The target is a bacterial SCP2 domain-containing protein, possibly just one domain of it. Its site is a largely helical surface that mixes hydrophobic and charged side chains.

The target's sequence is: MASITHDLIEIAYKRFVEELPALEKLRLVARLELRGRGDVQVFRVSAPGPEISKGEPEDSRIEISVPRADFNDLADADLEHWHAAFEHGVVRVGGDPGVIRLLGGVIAKHEARTKLKKGR

The binder, a nanobody, starts as: EVQLVESGGGLVQTGDSLRLSCAASGSISSMVFMAWFRQAPGKQRELVARVFKGGTINYADFAKVRFTISRDTAKQTVYLQMSSLRPEDTAVYYCAVYMNDRFYWGQGTQVTVSS

This is the structural model for those sequences.
């Protein structure tokens, strides 16, 4: 049975994969932390799938932390909005330095393609 | 506060089409999605379709082929185009907005499909 938060995580995952298909090949497990006003919700999100479960994962290689209200706004947003949120410190990313570096490369390649498309 | 007003329901025959409308008054700038639910007598209220702020759409299995949800963002309005209606579609149809971690509901509009 799925909650609305589970549905939003699934939507965000599909948006990321749609814009960055290479991410599914990395077979990542992410710890997603949603910060509320007095509580924190933690999810395990794995590619491919996604497979989503509530609770602290033991096998995550990347950690993503976002305030809950901002996550609700970002879940159905494009990659540009996510990147801006990361640059402004709203979305925080941690974990395995190699994985973070790979993600940075995938995002940079995507941004180069997006600039070429906007030129048309 | 947010108020939702449905319209477009009525009595139709099997095979007919019907378009429902739902307009929101008040601010829905923090909405997550707008949705249509339905409730037949003696049954639980069930999701028909929803459209998220960014445009992602989900349909219930029974609605995937015959129903289309759409919205007019400027008017804060969501529509449900229902085609090839069957007696099993008879229900009260409710508009909903999910925001602020809760649902806001309209009063509902009756759709009755006769043989």
């Amino acid at each position: 049975m799925a909650s609305i938060t589970h549905d939003l995580i699934e939507i965000a995952y599909k948006r990321f994969v749609e814009e960055l298909p290479a991410l599914e090949k990395l077979r990542l497990v992410a710890r997603l932390e949603l910060r509320g006003r007095g509580d924190v919700q933690v999810f395990r999100v794995s590619a491919p799938g996604p497979e989503i479960s509530k609770g602290e994962p033991e096998d995550s290689r990347i950690e993503i932390s976002v305030p809950r209200a901002d996550f609700n706004d970002l879940a159905d947003a494009d990659l540009e909005h996510w990147h801006a949120a990361f640059e402004h410190g709203v979305v925080r990313v941690g974990g395995d330095p190699g994985v973070i570096r790979l993600l940075g490369g995938v995002i940079a390649k995507h941004e180069a393609r997006t600039k070429l498309k906007k030129g048309r | 506060e947010v108020q939702l007003v449905e319209s477009g329901g009525g009595l139709v025959q099997t095979g007919d089409s019907l378009r429902l409308s739902c307009a929101a008054s008040g601010s829905i700038s923090s909405m997550v999605f707008m949705a249509w639910f339905r409730q037949a007598p003696g049954k639980q209220r069930e999701l028909v379709a929803r459209v998220f702020k960014g445009g992602t759409i989900n349909y219930a299995d029974f609605a995937k082929v015959r129903f289309t949800i759409s919205r007019d963002t400027a008017k804060q309005t969501v529509y449900l185009q229902m085609s090839s209606l069957r007696p099993e579609d008879t229900a009260v149809y409710y508009c909903a907005v999910y925001m602020n971690d809760r649902f806001y509901w309209g009063q509902g509009t009756q759709v009755t499909v006769s043989s």

Numbering runs sequentially along each chain, not by an antibody scheme. At the start, the binder's CDR1 and CDR3 loops meet the target around I4, while CDR2 reaches from D7 to D76. Every structure and binding verdict here is computed, and none is measured. Each round makes swaps in the parent, meaning the best design so far.

Would swapping M to A at position 34 and G to F at position 54 make the binder worse or better? Better, in the prediction, and both swaps are kept. In CDR2, G54 offers only backbone hydrogen bonds, to the target's R15 and D76. F54 gives up the R15 bond but keeps the other and lays its ring against D76, A77 and H81, while the binder's T56 also settles against D76. The newly covered surface is a plausible source of the gain. Position 34, in CDR1, has no lasting target contact either way, though an indirect contribution is possible.

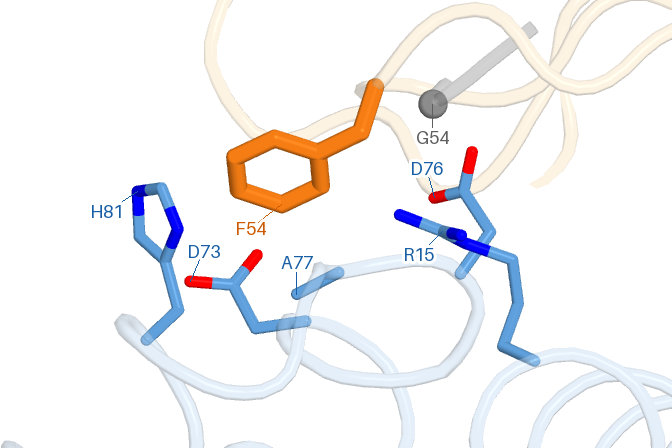
G to F at position 54 near the target's R15, D76, A77 and H81, with the old side chain gray, the new one orange and target residues blue. Throughout, dashed lines are the polar contacts of just the one model drawn; the description keeps to bonds found in a majority of the models.

What is the likely effect of K to R at position 53 with T to S at position 56? A predicted gain in binding, so this variant becomes the parent. Both positions are in CDR2. K53 only grazes the target's D73 and D76 in the parent, whereas R53 rests against D73, forms a salt bridge with it and hydrogen-bonds to its backbone. Arginine's broad charged tip may suit this acidic spot. S56 preserves threonine's hydrogen bonds to D76 and also touches I11.

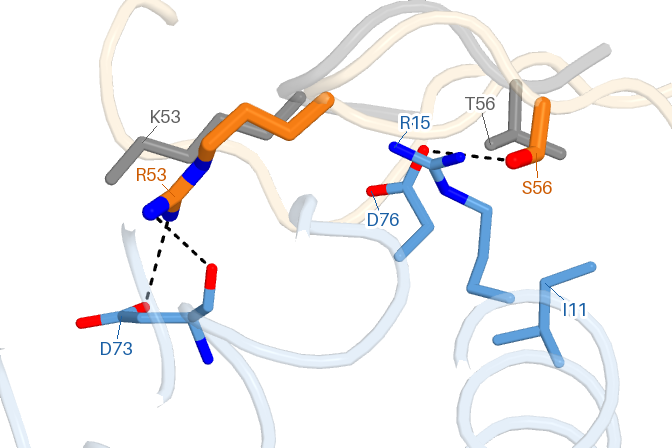
K to R at position 53 and T to S at position 56, with the target's I11, D73 and D76.

How do R to Y at position 50 and F to A at position 52 alter recognition of the target? Predicted recognition worsens sharply, and the model cannot place the binder reliably. In the parent's CDR2, R50 forms a salt bridge with the target's D7, and F52 lies against L8, I11 and D76. Tyrosine lacks the charge and alanine lacks the ring, so either swap could be responsible.

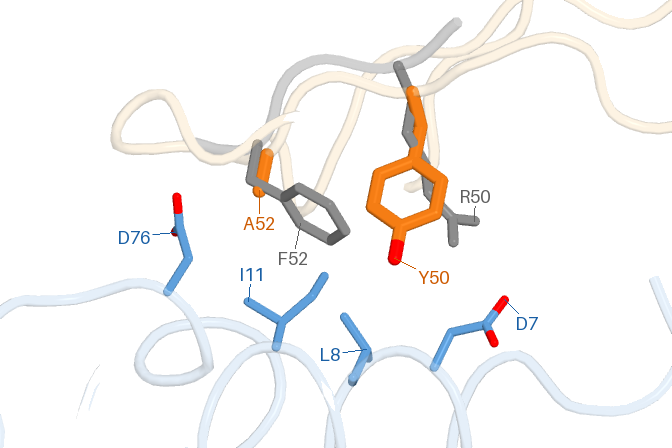
R to Y at position 50 and F to A at position 52, with the target's D7, L8, I11 and D76.

Would a variant with N to D at position 58 and F to Y at position 103 be preferred over the parent? No, the parent is predicted to bind better. Position 58 in CDR2 just brushes the target's I11 before and after, and either ring at position 103 in CDR3 meets I4. These unchanged contacts leave the loss unexplained.

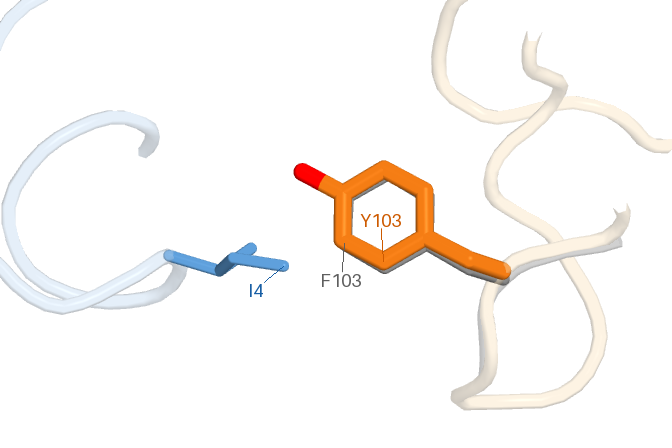
F to Y at position 103, beside the target's I4.

Would F to L at position 54 and Y to H at position 98 help or hurt? They are predicted to hurt badly, leaving no trustworthy pose. Leucine replaces the flat ring that covers the target's A77 and H81, and histidine puts a smaller, more polar ring where CDR3's Y98 meets I4. Packing may suffer at both ends of the site.

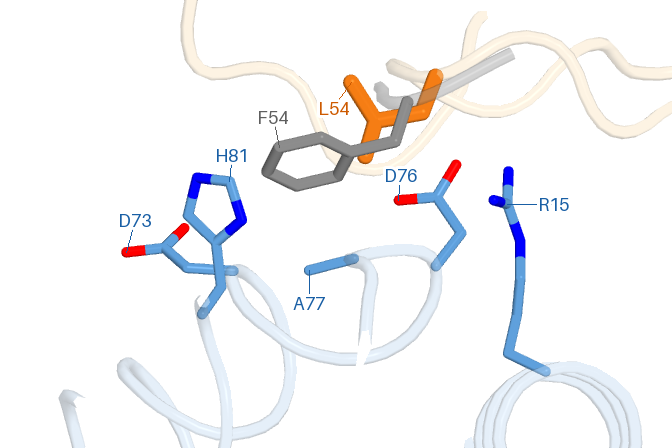
F to L at position 54, with the target's D76, A77 and H81.

Would S to N at position 30 and Y to W at position 98 leave binding worse or better? Neither, by the prediction, so the parent stays. Position 30 in CDR1 remains at the fringe of the target's D73. W98 rests on I4 as tyrosine does, suggesting that there is room for a larger aromatic residue.

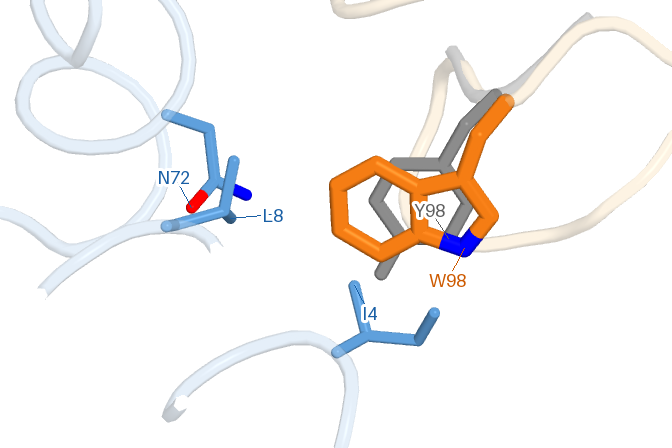
Y to W at position 98, with the target's I4, L8 and N72.

What should we expect from F to Y at position 52 and F to W at position 54? A large predicted loss, with the binder's placement uncertain. Both residues remain aromatic, but one brings a hydroxyl toward the target's hydrophobic L8 and I11, and the other adds bulk near D76 and A77. Aromatic character alone seems insufficient for at least one of them.

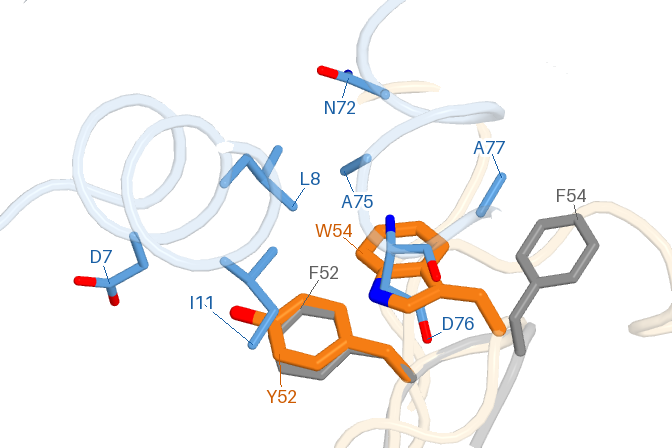
F to Y at position 52 and F to W at position 54, laid onto the parent's pose near the target's L8, I11, D76 and A77.

What happens to recognition with V to D at position 32 and R to L at position 50? It is predicted to become far worse, and no dependable pose emerges. CDR1's V32 sits against the target's N72 in the parent. Aspartate puts a negative charge there, close to the acidic D73, while leucine at position 50 cannot form the salt bridge with D7. Both changes could spoil the match of charges.

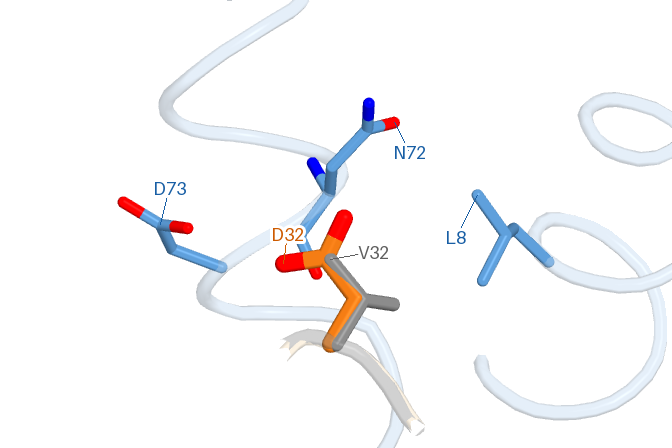
V to D at position 32, laid onto the parent's pose near the target's L8, N72 and D73.

Is a variant with F to T at position 54 and Y to F at position 98 favored over the parent? No, the parent is expected to bind far better. T54 hydrogen-bonds to the target's D76 but no longer covers A77 and H81. The binder's R50 and R53 also lose their close packing with D7 and D73, and R53 loses its bond to the D73 backbone. F98 still meets I4 and adds N72, so the loosening of CDR2 looks the likelier cause.

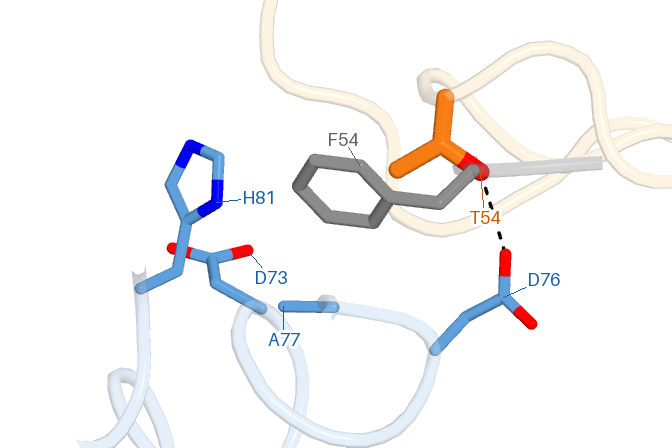
F to T at position 54, with the target's D73, D76, A77 and H81.

Do F to N at position 52 and S to T at position 56 help or hurt the interaction? They hurt greatly in the prediction, which finds no convincing pose. Threonine at position 56 bonds to the target's D76 in earlier designs, so suspicion falls mainly on N52. A small polar amide is a poor substitute for a ring against L8 and I11.

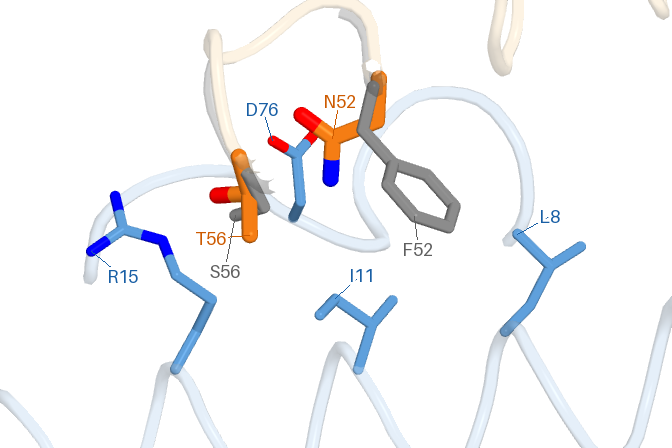
F to N at position 52 and S to T at position 56, laid onto the parent's pose near the target's L8, I11 and D76.

Is the binder worse or better with F to Y at position 33 and Y to L at position 98? Far worse, as modelled. Both parent residues touch the target's I4, and both replacements leave it: Y33 in CDR1 hydrogen-bonds to D7, and L98 lies against N72. The binder's F52 and R53 add contacts with D7 and D76 respectively, but these apparently cannot make up for leaving I4 less covered.

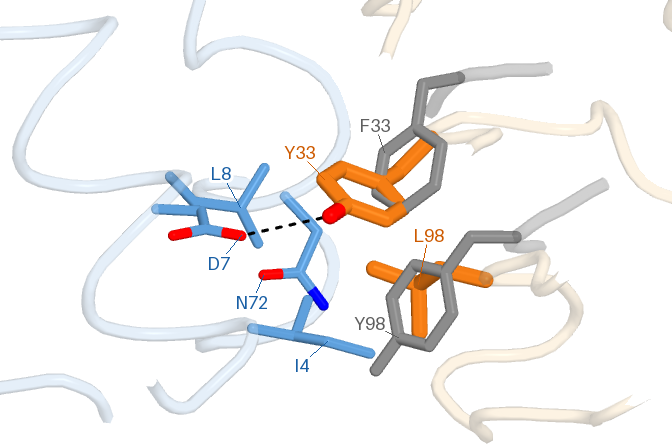
F to Y at position 33 and Y to L at position 98, with the target's I4, D7, L8 and N72.

What is the likely result of S to Y at position 30 and Y to R at position 98? A large predicted drop in binding. Y30 remains marginal to the target's D73. R98 still reaches I4, but brings a charge to a hydrophobic partner. Elsewhere, the binder's R53 loses its hydrogen bond to the D73 backbone, and D101 in CDR3 loses one to N72, so the disturbance seems to spread.

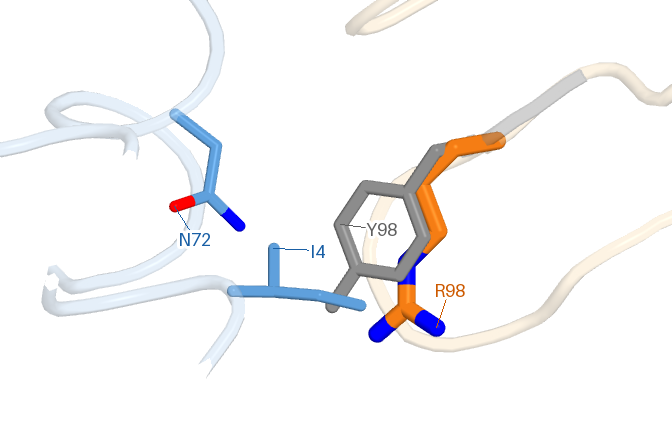
Y to R at position 98, with the target's I4 and N72.

How does recognition respond to F to R at position 33 and F to D at position 52? Predicted recognition deteriorates severely, and the pose becomes unreliable. Charged residues replace the rings that meet the target's I4, L8 and I11. Burying charge there is probably costly, and D52 may also be repelled by the target's D76.

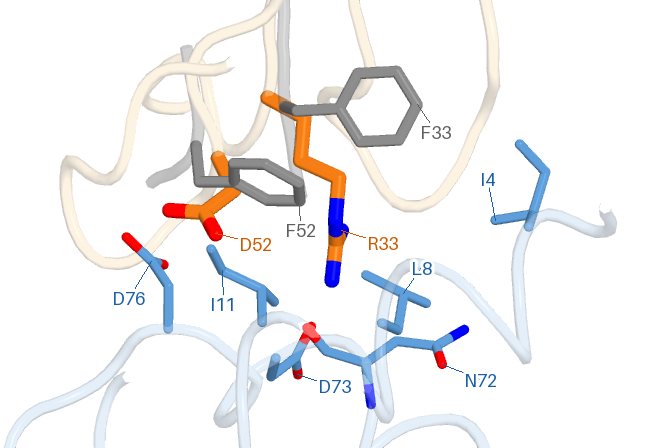
F to R at position 33 and F to D at position 52, laid onto the parent's pose near the target's I4, L8, I11 and D76.

Would F to Y at position 54 with G to N at position 55 be preferred for engaging the target? No, the two designs are predicted to bind about equally, and the parent stays. Y54 covers the target's D76, A77 and H81 just as phenylalanine does. N55 keeps glycine's backbone hydrogen bond to D76, so the CDR2 loop appears to accommodate both swaps.

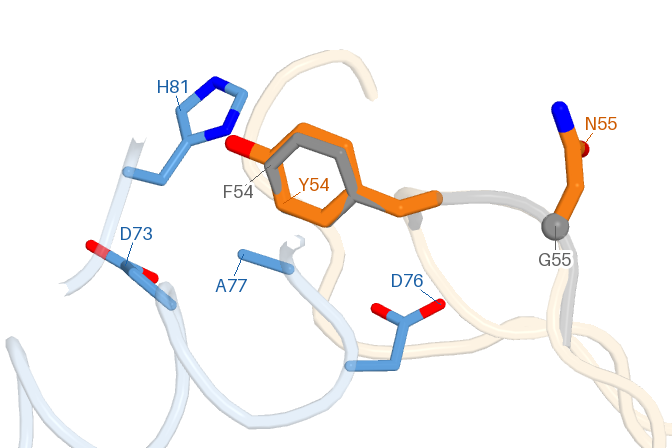
F to Y at position 54 and G to N at position 55, with the target's D76, A77 and H81.

Would R to P at position 50 and Y to F at position 98 help or hurt? They are expected to hurt a great deal. P50 makes no lasting target contact, so the salt bridge to D7 disappears. F98 slips off I4 and only skims N72, and the binder's D101 loses its bond to N72. A new hydrogen bond from the binder's N58 to the target's E10 evidently does not compensate.

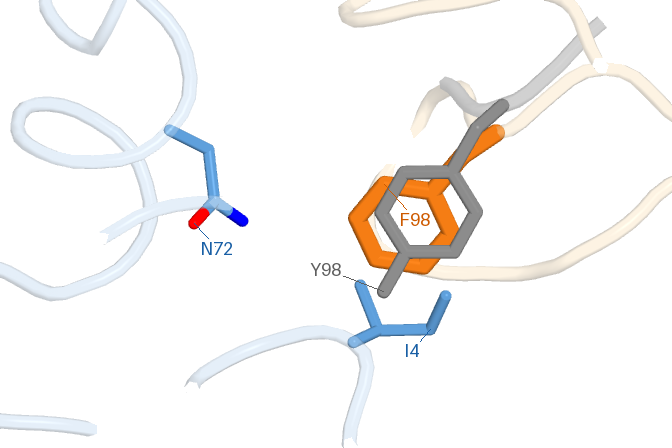
Y to F at position 98, with the target's I4 and N72.

Would F to S at position 54 and S to D at position 56 weaken or strengthen binding? The prediction is much weaker binding, without a settled pose. Serine is too small to span the target's A77 and H81. Aspartate at position 56 replaces a hydroxyl suited to bonding with D76 by a like charge, which probably repels it.

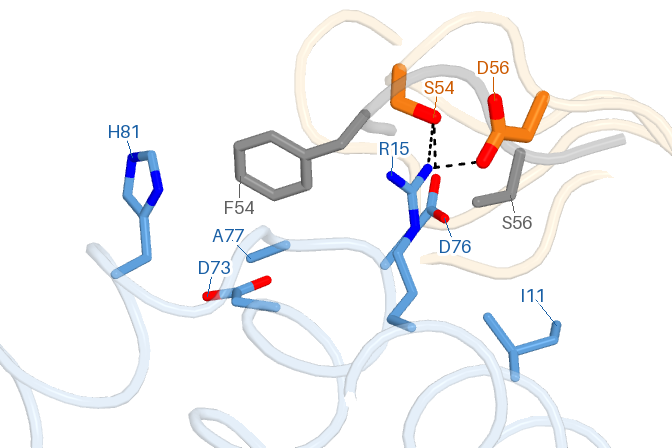
F to S at position 54 and S to D at position 56, with the target's I11, D76, A77 and H81.

What effect is likely from F to L at position 33 and D to E at position 101? A predicted gain, and this variant becomes the parent. L33 touches the target's I4 only lightly, less than the ring does. E101 keeps aspartate's salt bridge to R68 but drops the hydrogen bond to N72. The binder's R53 trades its bond to the D73 backbone for one from its own backbone to D76. Glutamate's longer reach may ease the pairing with R68, but the contacts do not clearly explain the gain.

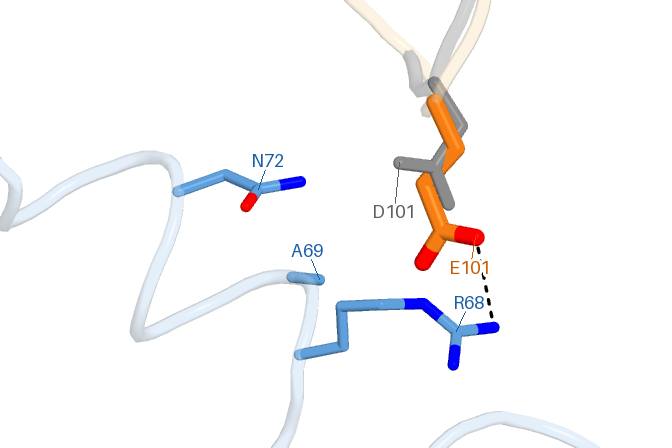
D to E at position 101, with the target's R68, A69 and N72.

How do V to L at position 32 and Y to K at position 98 change recognition? It is predicted to fall off steeply, with no credible placement of the binder. V32 fits against the target's L8 and N72, where leucine may be too large. Lysine replaces the ring on I4 with a flexible, charged chain, which could equally be the cause.

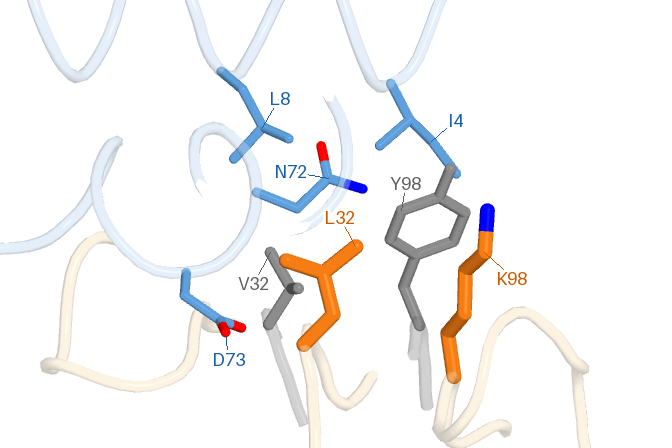
V to L at position 32 and Y to K at position 98, with the target's I4, L8 and N72.

Would a variant with V to K at position 32 and G to P at position 55 be chosen over the parent? No, the parent is predicted to bind far better, and the variant's pose is uncertain. Lysine puts a long, charged side chain in valine's place by the target's L8. Proline has no backbone NH to donate and restricts the loop's shape, so it probably disrupts the bond from position 55 to D76.

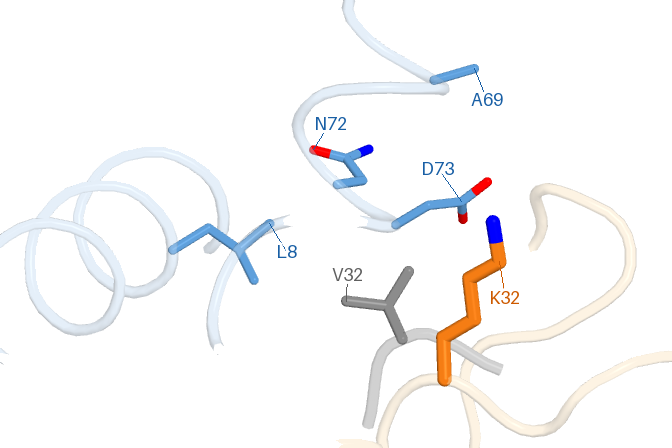
V to K at position 32, laid onto the parent's pose near the target's L8, N72 and D73.

The best design overall carries six swaps: F to L at position 33, M to A at 34, K to R at 53, G to F at 54, T to S at 56 and D to E at 101. It has a confidently modelled interface and is predicted to bind far better than the starting nanobody.

Its sequence is: EVQLVESGGGLVQTGDSLRLSCAASGSISSMVLAAWFRQAPGKQRELVARVFRFGSINYADFAKVRFTISRDTAKQTVYLQMSSLRPEDTAVYYCAVYMNERFYWGQGTQVTVSS

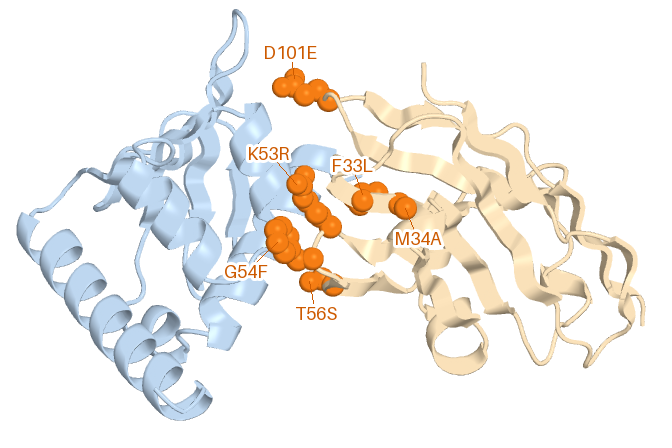
The final complex, with the target pale blue, the binder pale orange and side chains that differ from the start as orange spheres.

So what does this target want from a binder? Because the swaps come in pairs, the preferences at single positions are inferences. The predictions favor a CDR2 that wraps around the target's D76, with F at position 52 against L8 and I11, and F or Y at 54 over A77 and H81. Backbone hydrogen bonds from positions 53 to 56 hold D76, helped by a small hydroxyl side chain at 56. Opposite charges flank this core: the binder's R50, R53 and E101 pair with the target's D7, D73 and R68.

On the hydrophobic side, the predictions favor a compact V at position 32, Y or W at 98 and F at 103, the latter two positions covering the target's I4. Position 33 can do with L in place of a ring. They disfavor giving up R50 or F52, shrinking the side chain at 54, putting charge at 32, 33 or 98, placing acidic residues beside D76, and introducing proline at 55.